Engineer: The target is a HicA-family toxin from Candidatus Kaiserbacteria, possibly just one domain of the protein. Its sequence is: MARGLHAWTTYAVITFLKKHNFVHHRTNGSHFQYKKIADGVGRLVTVASHGSKNIPIGTMNSIVRQSGVPKSEWLEEQK

The starting binder is an antibody Fv: VH: QVQLQQSGPELVRPGASVKMSCKASGYTFTLYLMHWVKQRPGQALEWIGMILPLDDDATLNQKFRGKATLNVDKSSNTAYMQLSSLTSEDSAVYYCARFTRRSAYWGQGTTLTVSS VL: DIQMTQSPASLSASVGETVTITCRASENIGNTLTWYQQKQGKSPQLLVYNYKTLAEGVPSRFSGSGSGTQFSLKINSLQPEDFGGYFCQHLSDSSVTFGGGTKLEVK

Computed backbone of the complex, before any changes:
């Protein structure tokens, strides 16, 4: 069973975003921004560094929303 | 009911700068690229560039680098284009537009006349 | 850089005739071609997207066809309101290219 959104690290999020054609856009302090443009629409995901710790569930929900990638794909990745 | 409302006509002298606006309504302004297009009388359309309001990131056609500057004001859902060092070659109608794969919305155009 | 070559630059025809305008891309662009109509002094209006799909409200006498590098807009049984400018567009994620345009004039 997938572990839901509780087991995502910063590294895992960035890897997943790159897999979905997001590109590093800029870094502002400890915040990394990843960007995707497709069909005239832009997406920008901000990911704060958490070292090797899991990202808090509330923050993960925001990342999923910002990405525009369906939550089911995020959950499928953790299988 | 996507609408793009552009600022009124401009009459300026050579060497000056001008700033024109495009106010968007009826959609999520920050997520869609805003394009700018030039059309001289009786001539083809030329793409000037685009800007993503979400992060203020602009891409310009190389022909317009140094000529055009693109900005947005997210609080007013308004895109801006500034043209510098104006010459008679800059006399044209300028459009803002929102393009996707399945749709296109154009402003009504802003006429710029550069006259000595 | 993708270039769009549109022909003819001008075309004279009578009401009731059928005309075809072509647009050629310098490289394969798949299905990403759009057609616009532009009346004198007005903003462009979308006619066809994804090379063949008619936009909302566009009469069925308009049709788009082609693939890859060569595309056509056909207007069957021209009506008086069809005279004006026509142009193609290719939209990518990082740029826009327009064809040179076709002026459709009454004979």
């Amino acid at each position: 069973m997938a572990r839901g959104l509780h087991a995502w690290t910063t590294y895992a999020v960035i890897t997943f975003l790159k897999k979905h054609n997001f590109v590093h856009h800029r870094t502002n302090g400890s915040h990394f921004q990843y960007k995707k443009i497709a069909d005239g629409v832009g997406r920008l995901v901000t990911v704060a560094s958490h070292g090797s710790k899991n990202i808090p569930i509330g923050t993960m929900n925001s990342i999923v929303r910002q990405s525009g990638v369906p939550k089911s794909e995020w959950l499928e990745e953790q299988k | 009911q996507v609408q793009l409302q552009q600022s009124g006509p401009e009459l300026v002298r050579p060497g000056a700068s001008v700033k024109m606006s495009c106010k968007a309504s009826g959609y999520t302004f920050t997520l869609y690229l805003m394009h700018w297009v030039k059309q001289r009388p009786g001539q083809a359309l030329e793409w000037i560039g685009m800007i993503l309001p979400l992060d203020d990131d602009a891409t310009l056609n190389q022909k317009f680098r140094g000529k055009a500057t693109l900005n947005v004001d997210k609080s007013s859902n308004t895109a801006y284009m500034q043209l510098s060092s104006l010459t008679s070659e800059d006399s044209a109608v300028y459009y803002c537009a929102r393009f996707t794969r399945r749709s296109a919305y154009w402003g009504q155009g802003t006429t710029l006349t550069v006259s000595s | 850089d993708i270039q769009m070559t549109q022909s003819p630059a001008s075309l004279s025809a009578s009401v009731g005739e059928t005309v075809t305008i072509t647009c050629r891309a310098s490289e394969n662009i798949g299905n990403t071609l759009t057609w616009y109509q532009q009346k004198q002094g007005k903003s462009p209006q979308l006619l066809v997207y994804n090379y063949k799909t008619l936009a909302e409200g566009v009469p069925s006498r308009f049709s788009g066809s082609g693939s890859g590098t060569q595309f056509s807009l056909k207007i069957n049984s021209l009506q008086p309101e069809d005279f004006g400018g026509y142009f193609c567009q290719h939209l990518s994620d990082s740029s826009v290219t327009f064809g040179g345009g076709t002026k459709l004039e009454v004979k």

Where does it sit?

Analyst: On a patch of strands and a loop. The strands supply His25, Lys35, Ile37 and Val41 through Leu44, and the loop supplies Asp39 and Gly40. Target residues have no prefix, while H: and L: mark the antibody's heavy and light chains, each numbered sequentially. All structures and outcomes here come from computation, with no affinity measured.

Engineer: What does the starting interface look like?

Analyst: In CDR-H1, H:Leu31 and H:Leu33 form backbone-to-backbone hydrogen bonds with Gly42 and Gly40, and H:Tyr32 rests against Val41. CDR-H2 places leucines along Gly42 to Leu44 and aspartates by Lys35. H:Arg101 forms a salt bridge with Asp39, and L:Asp93 reaches the same loop.

Engineer: What does L:Ala55Glu do?

Analyst: Predicted binding is unchanged. Neither alanine nor glutamate makes lasting contact with the target from this CDR-L2 position, so the added charge has no evident partner. The starting design remains the running best.

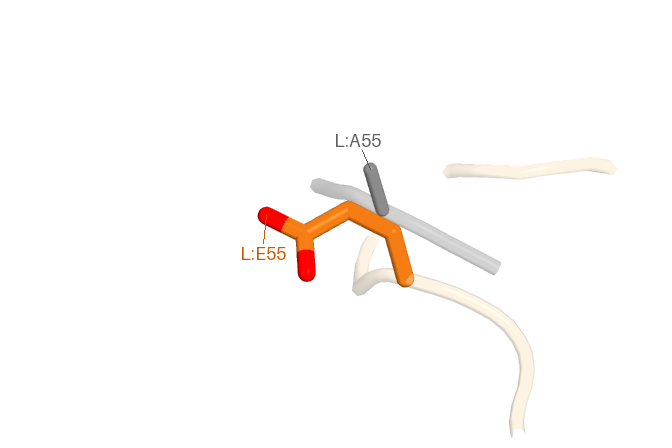
L:Ala55Glu has no target residue near enough to draw; close-ups show old side chains in gray, new ones in orange and target residues in blue. Here and below, any dashes link polar atoms that lie close in one sampled model; only those that persist from model to model count as bonds in the text.

Engineer: And H:Leu52Arg/H:Leu54Asn?

Analyst: The predicted effect is strongly negative. H:Leu52 normally lies against Gly42, and H:Leu54 against Arg43 and Leu44, but the mutant cannot be placed reliably on the target. Replacing nonpolar cover with charged and polar groups probably spoils that packing, though the two mutations can't be separated.

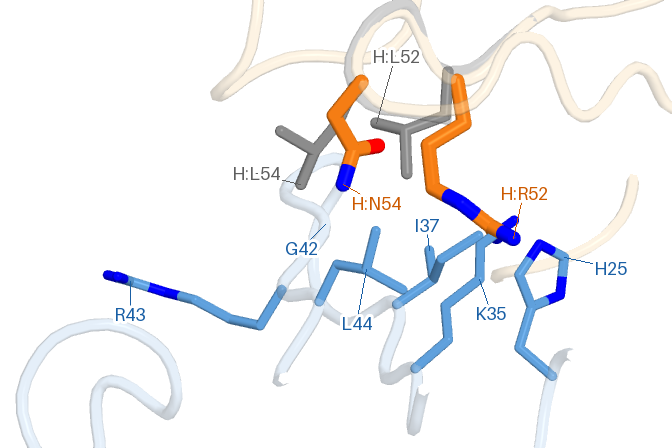
H:Leu52Arg/H:Leu54Asn is overlaid on the earlier pose, with target Lys35, Ile37, Gly42, Arg43 and Leu44.

Engineer: How about H:Phe99His, in CDR-H3?

Analyst: It ranks lower. Both rings only graze Gly40, so the contacts don't explain the drop. The more hydrophobic phenylalanine may help support the antibody's own loops.

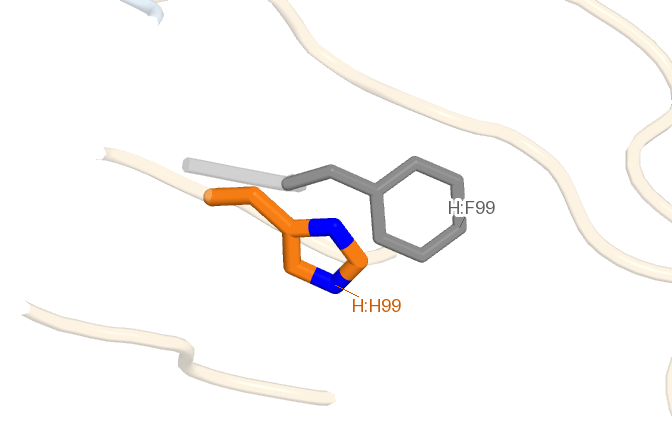
H:Phe99His is shown with no target residue in drawing range.

Engineer: What happens with H:Leu33Asp/H:Asp57Leu?

Analyst: This is expected to be a much weaker binder. H:Leu33 ordinarily nestles against Ile37 and Gly40, and H:Asp57 forms a salt bridge with Lys35. The mutant has no dependable pose. It plausibly mismatches both spots, offering a charge to a nonpolar surface and a hydrocarbon to a lysine.

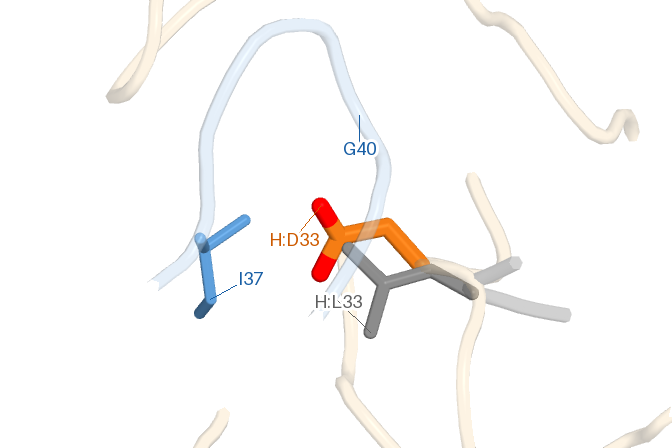
H:Leu33Asp is shown beside target Ile37 and Gly40.

Engineer: What about H:Asp57Val/L:Asp93Ser?

Analyst: Predicted binding is reduced. Valine gives up the Lys35 salt bridge and merely brushes His25 and Lys35. In CDR-L3, L:Asp93 packs against Ile37 and hydrogen-bonds to the Asp39 backbone, albeit close to that residue's like charge; serine keeps only a faint touch on Ile37. Either loss could outweigh the relief of repulsion.

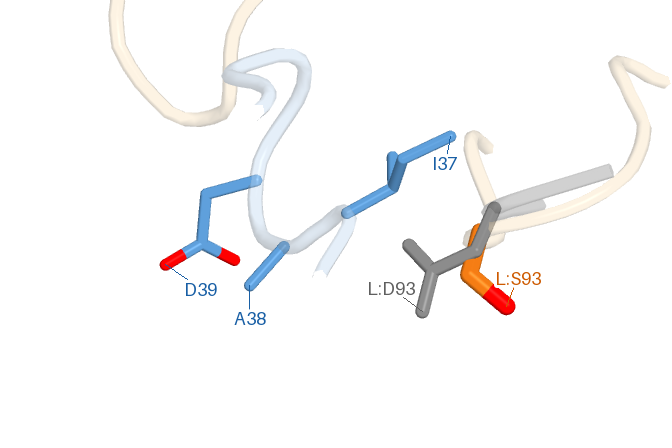
L:Asp93Ser is shown with target Ile37, Ala38 and Asp39.

Engineer: How does H:Leu33Gln/H:Asp55Glu fare?

Analyst: It ranks far lower. H:Asp55 normally hydrogen-bonds to His25 and pairs with Lys35, and the mutant's placement is too uncertain to show what replaces those contacts. Glutamate keeps the charge but lengthens the reach, while glutamine brings a polar group toward Ile37. Either could upset the fit.

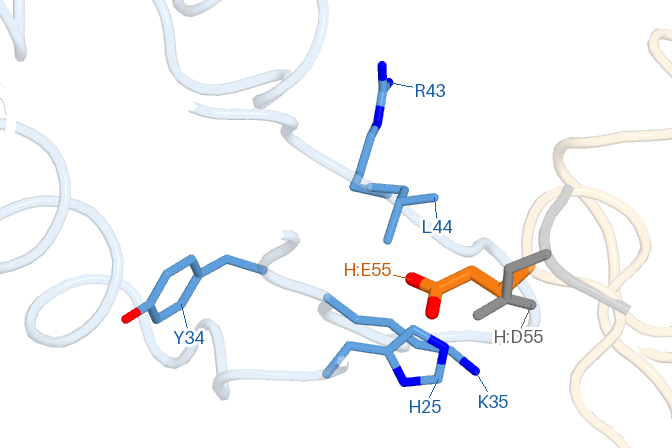
H:Asp55Glu is laid onto the earlier pose, near target His25, Lys35 and Leu44.

Engineer: And H:Asp57Arg/H:Thr100Asp?

Analyst: The pair is predicted to diminish binding sharply. No trustworthy pose emerges, but the old one suggests two charge conflicts. Arginine replaces an acidic partner of Lys35, and aspartate replaces a CDR-H3 threonine that skims Asp39. Their separate costs are unknown.

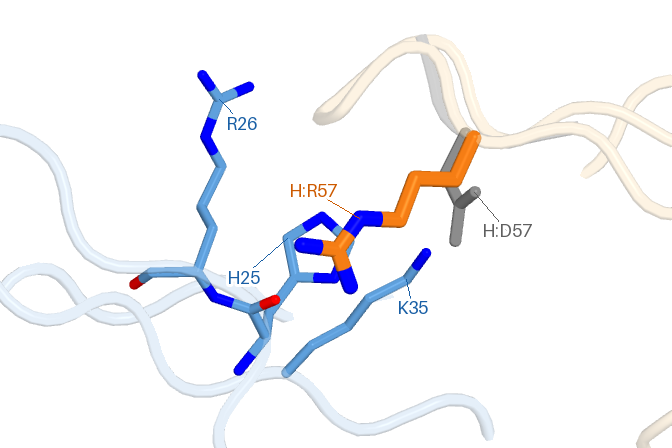
H:Asp57Arg is superimposed on the earlier pose, with target His25, Arg26 and Lys35.

Engineer: What does H:Asp55Asn do by itself?

Analyst: Its predicted effect is strongly negative, and the complex can no longer be modelled with confidence. Asparagine is nearly the size of aspartate and can still hydrogen-bond, but cannot form a salt bridge with Lys35. That suggests the charge matters here. The starting design is still the running best.

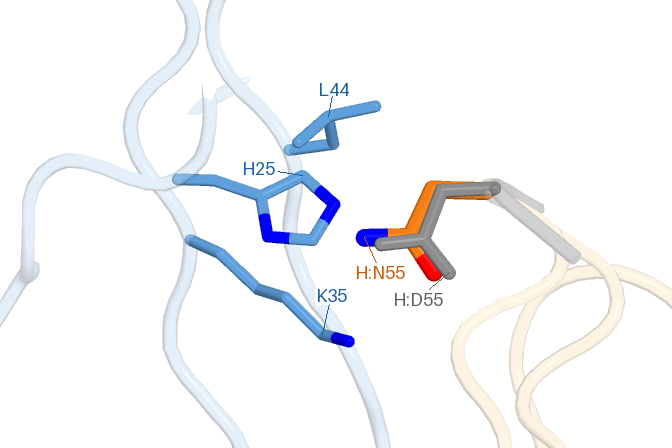
H:Asp55Asn is placed on the earlier pose, beside target His25, Lys35 and Leu44.

Engineer: What about its neighbor, with H:Asp56Gly?

Analyst: Predicted binding is improved, and this mutant becomes the running best. Neither residue makes sustained contact with the target, so the contacts offer no direct explanation. Glycine may let CDR-H2 turn more comfortably, or removing the middle of three consecutive aspartates may ease repulsion within the loop.

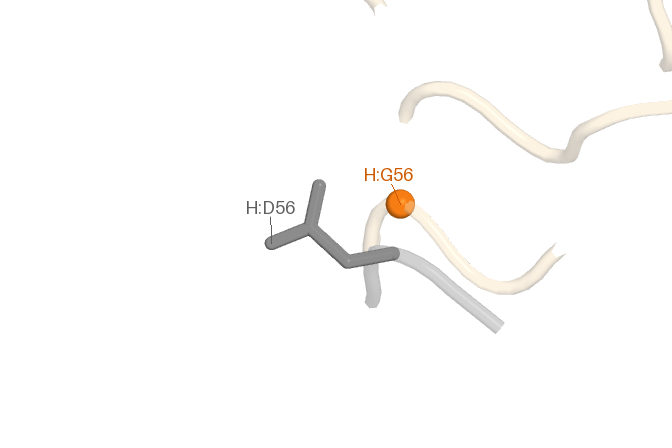
H:Asp56Gly is shown with no target residue close enough to include.

Engineer: On that background, what comes of L:Thr32Asn/L:Leu91Val?

Analyst: It ranks about level with the running best and is not kept. These CDR-L1 and CDR-L3 positions hold no steady target contact before or after. The close approach between the like charges of L:Asp93 and Asp39 disappears, without an evident net benefit.

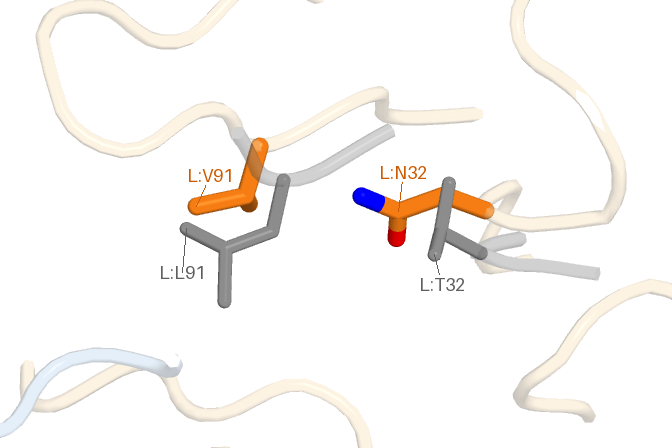
L:Thr32Asn/L:Leu91Val is shown, with the target too distant to draw.

Engineer: And H:Asp57Gln?

Analyst: The mutant is expected to be a far weaker binder. The salt bridge to Lys35 dwindles to a glancing contact, and L:Asp93 also loses its packing against Ile37. As a lone mutation, it suggests that a neutral polar group cannot replace this acid, consistent with the paired mutants carrying leucine, valine or arginine here.

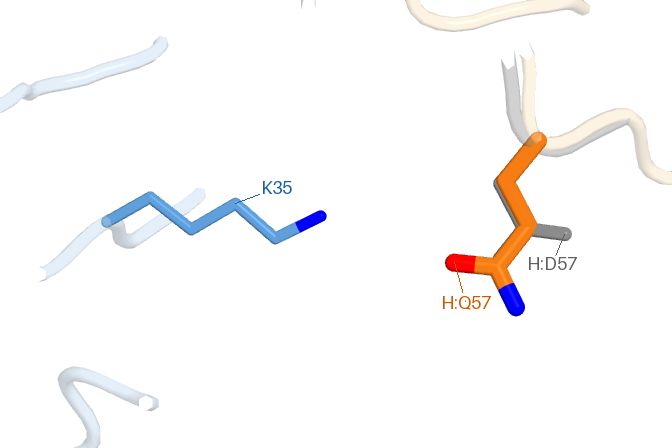
H:Asp57Gln is shown with target Lys35, the old binder overlaid on the new pose.

Engineer: How does H:Thr100Glu compare?

Analyst: Predicted binding is greatly reduced. Threonine only skims Asp39, and glutamate does little more, brushing Asp39 and Gly40. Meanwhile L:Asp93 loses its hydrogen bond to the Asp39 backbone and its proximity to that charge. An extra acid probably repels the target loop, as aspartate at this position may also do.

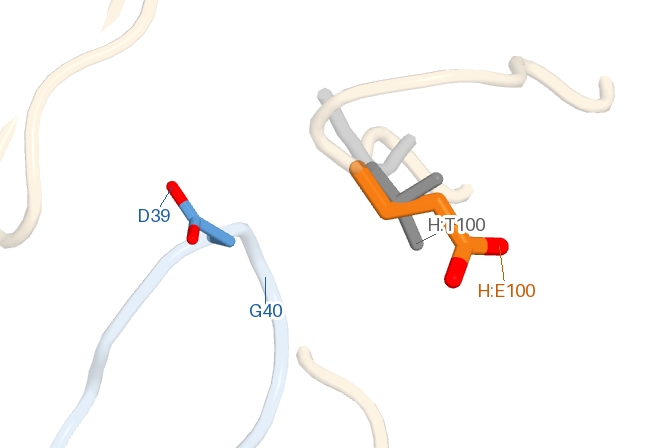
H:Thr100Glu is shown next to target Asp39 and Gly40.

Engineer: What about H:Thr100Gln/L:Asp93Thr?

Analyst: This combination is predicted to boost binding, and it becomes the running best, retaining H:Gly56. Glutamine packs against Asp39 and hydrogen-bonds to its backbone, and H:Arg101 gains a backbone hydrogen bond to Asp39 too. L:Thr93 gives up the aspartate's contacts, including the charge conflict. Glutamine offers glutamate's reach without its charge, which plausibly suits this loop, but the gain belongs to the pair.

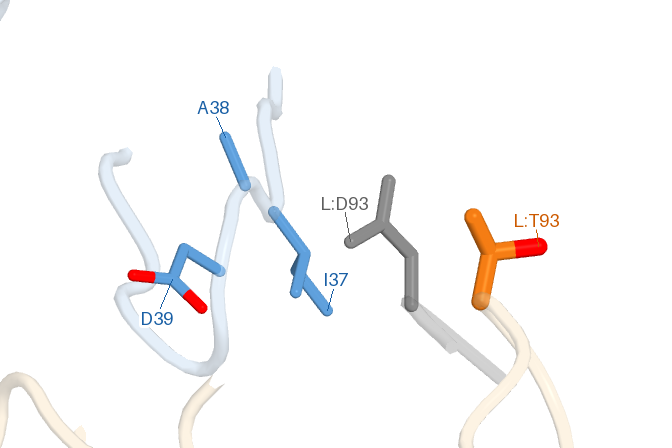
L:Asp93Thr is shown with target Ile37, Ala38 and Asp39.

Engineer: From there, what does L:Ser92Thr/L:Thr93Asp do?

Analyst: The predicted effect is neutral, so the running best stays. L:Thr92, like the serine, makes no lasting target contact. The restored L:Asp93 packs against Ile37 and Ala38 and hydrogen-bonds to the Asp39 backbone, and H:Arg101 regains a salt bridge with Asp39. More contacts need not mean a better design. This hints that H:Gln100 drives the preceding gain, although L:Ser92Thr clouds the comparison.

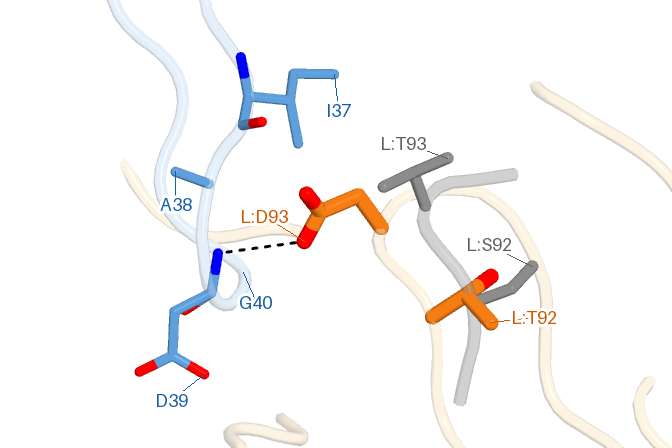
L:Ser92Thr/L:Thr93Asp is shown with target Ile37, Ala38, Asp39 and Gly40.

Engineer: And H:Asp55Glu alone?

Analyst: It ranks far below the running best. Glutamate keeps the His25 hydrogen bond and the Leu44 packing that aspartate has in this design, and adds packing against His25, but its salt bridge goes to Arg26 instead of Lys35. H:Leu52 picks up Ile37, while H:Leu54 loses Arg43. Together with the asparagine result, this suggests the position needs both a negative charge and a short side chain.

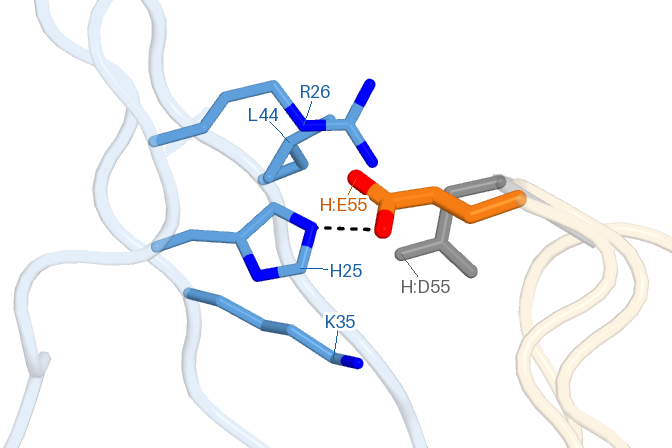
H:Asp55Glu is shown among target His25, Arg26, Lys35 and Leu44.

Engineer: What happens with H:Tyr32Leu/H:Leu33Thr?

Analyst: The predicted effect is negative. H:Leu32 keeps the tyrosine's contact with Val41 and adds Gly40. H:Thr33 retains the Ile37 contact and the backbone hydrogen bond to Gly40, but no longer packs against that glycine, and H:Leu54 slips off Arg43. The smaller side chains may fill this surface less well, though neither is isolated.

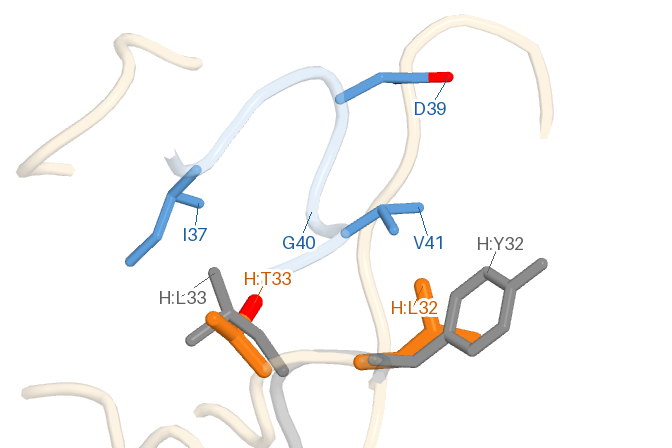
H:Tyr32Leu/H:Leu33Thr is shown against target Ile37, Asp39, Gly40 and Val41.

Engineer: How about H:Gln100Pro?

Analyst: Predicted binding is markedly reduced. Glutamine's packing and hydrogen bond give way to a faint touch on Asp39. H:Arg101 loses its backbone hydrogen bond, and H:Leu54 its contact with Arg43. Proline cannot donate a hydrogen bond and restricts the backbone, so it probably reshapes CDR-H3 as well.

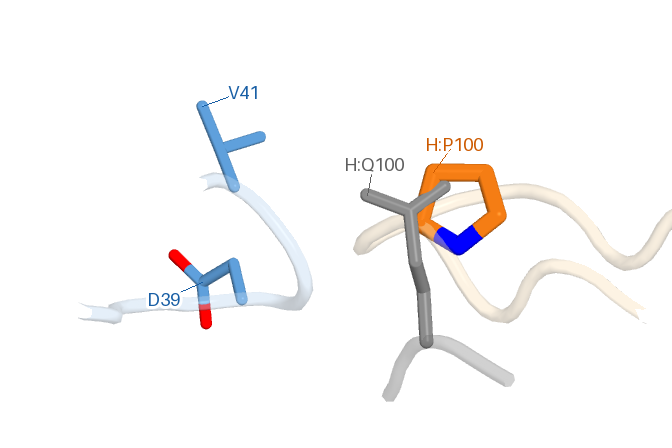
H:Gln100Pro is shown near target Asp39 and Val41.

Engineer: Which design is best overall?

Analyst: The one carrying H:Asp56Gly/H:Thr100Gln/L:Asp93Thr. It ranks far higher than the start, although its predicted interface is only moderately confident. Its sequence is: VH: QVQLQQSGPELVRPGASVKMSCKASGYTFTLYLMHWVKQRPGQALEWIGMILPLDGDATLNQKFRGKATLNVDKSSNTAYMQLSSLTSEDSAVYYCARFQRRSAYWGQGTTLTVSS VL: DIQMTQSPASLSASVGETVTITCRASENIGNTLTWYQQKQGKSPQLLVYNYKTLAEGVPSRFSGSGSGTQFSLKINSLQPEDFGGYFCQHLSTSSVTFGGGTKLEVK

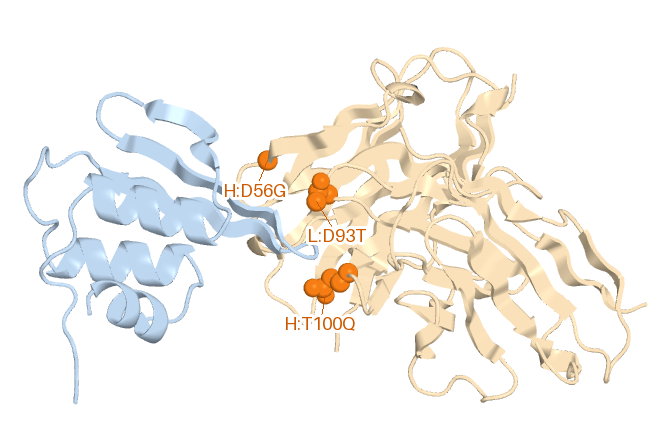
The final complex has the target in pale blue, the binder in pale orange and side chains that differ from the start as orange spheres.

Engineer: So what does this target want from a binder?

Analyst: The predictions favor an interface carried by the heavy chain. Lys35 calls for aspartates at H:55 and H:57, with H:Asp55 also reaching His25. Ile37 and the stretch from Gly40 to Leu44 suit H:Tyr32 and leucines at H:33, H:52 and H:54, though that evidence comes from paired mutations. CDR-H1 also supplies backbone hydrogen bonds to Gly40 and Gly42. At Asp39, the favored arrangement is a neutral hydrogen-bonding glutamine at H:100, next to H:Arg101. Glycine at H:56 and phenylalanine at H:99 are preferred, perhaps for loop shape, while the light-chain positions tried appear more tolerant.

The predictions argue against neutralizing either partner of Lys35, lengthening H:Asp55, making the packing leucines polar, or putting an acid or proline at H:100.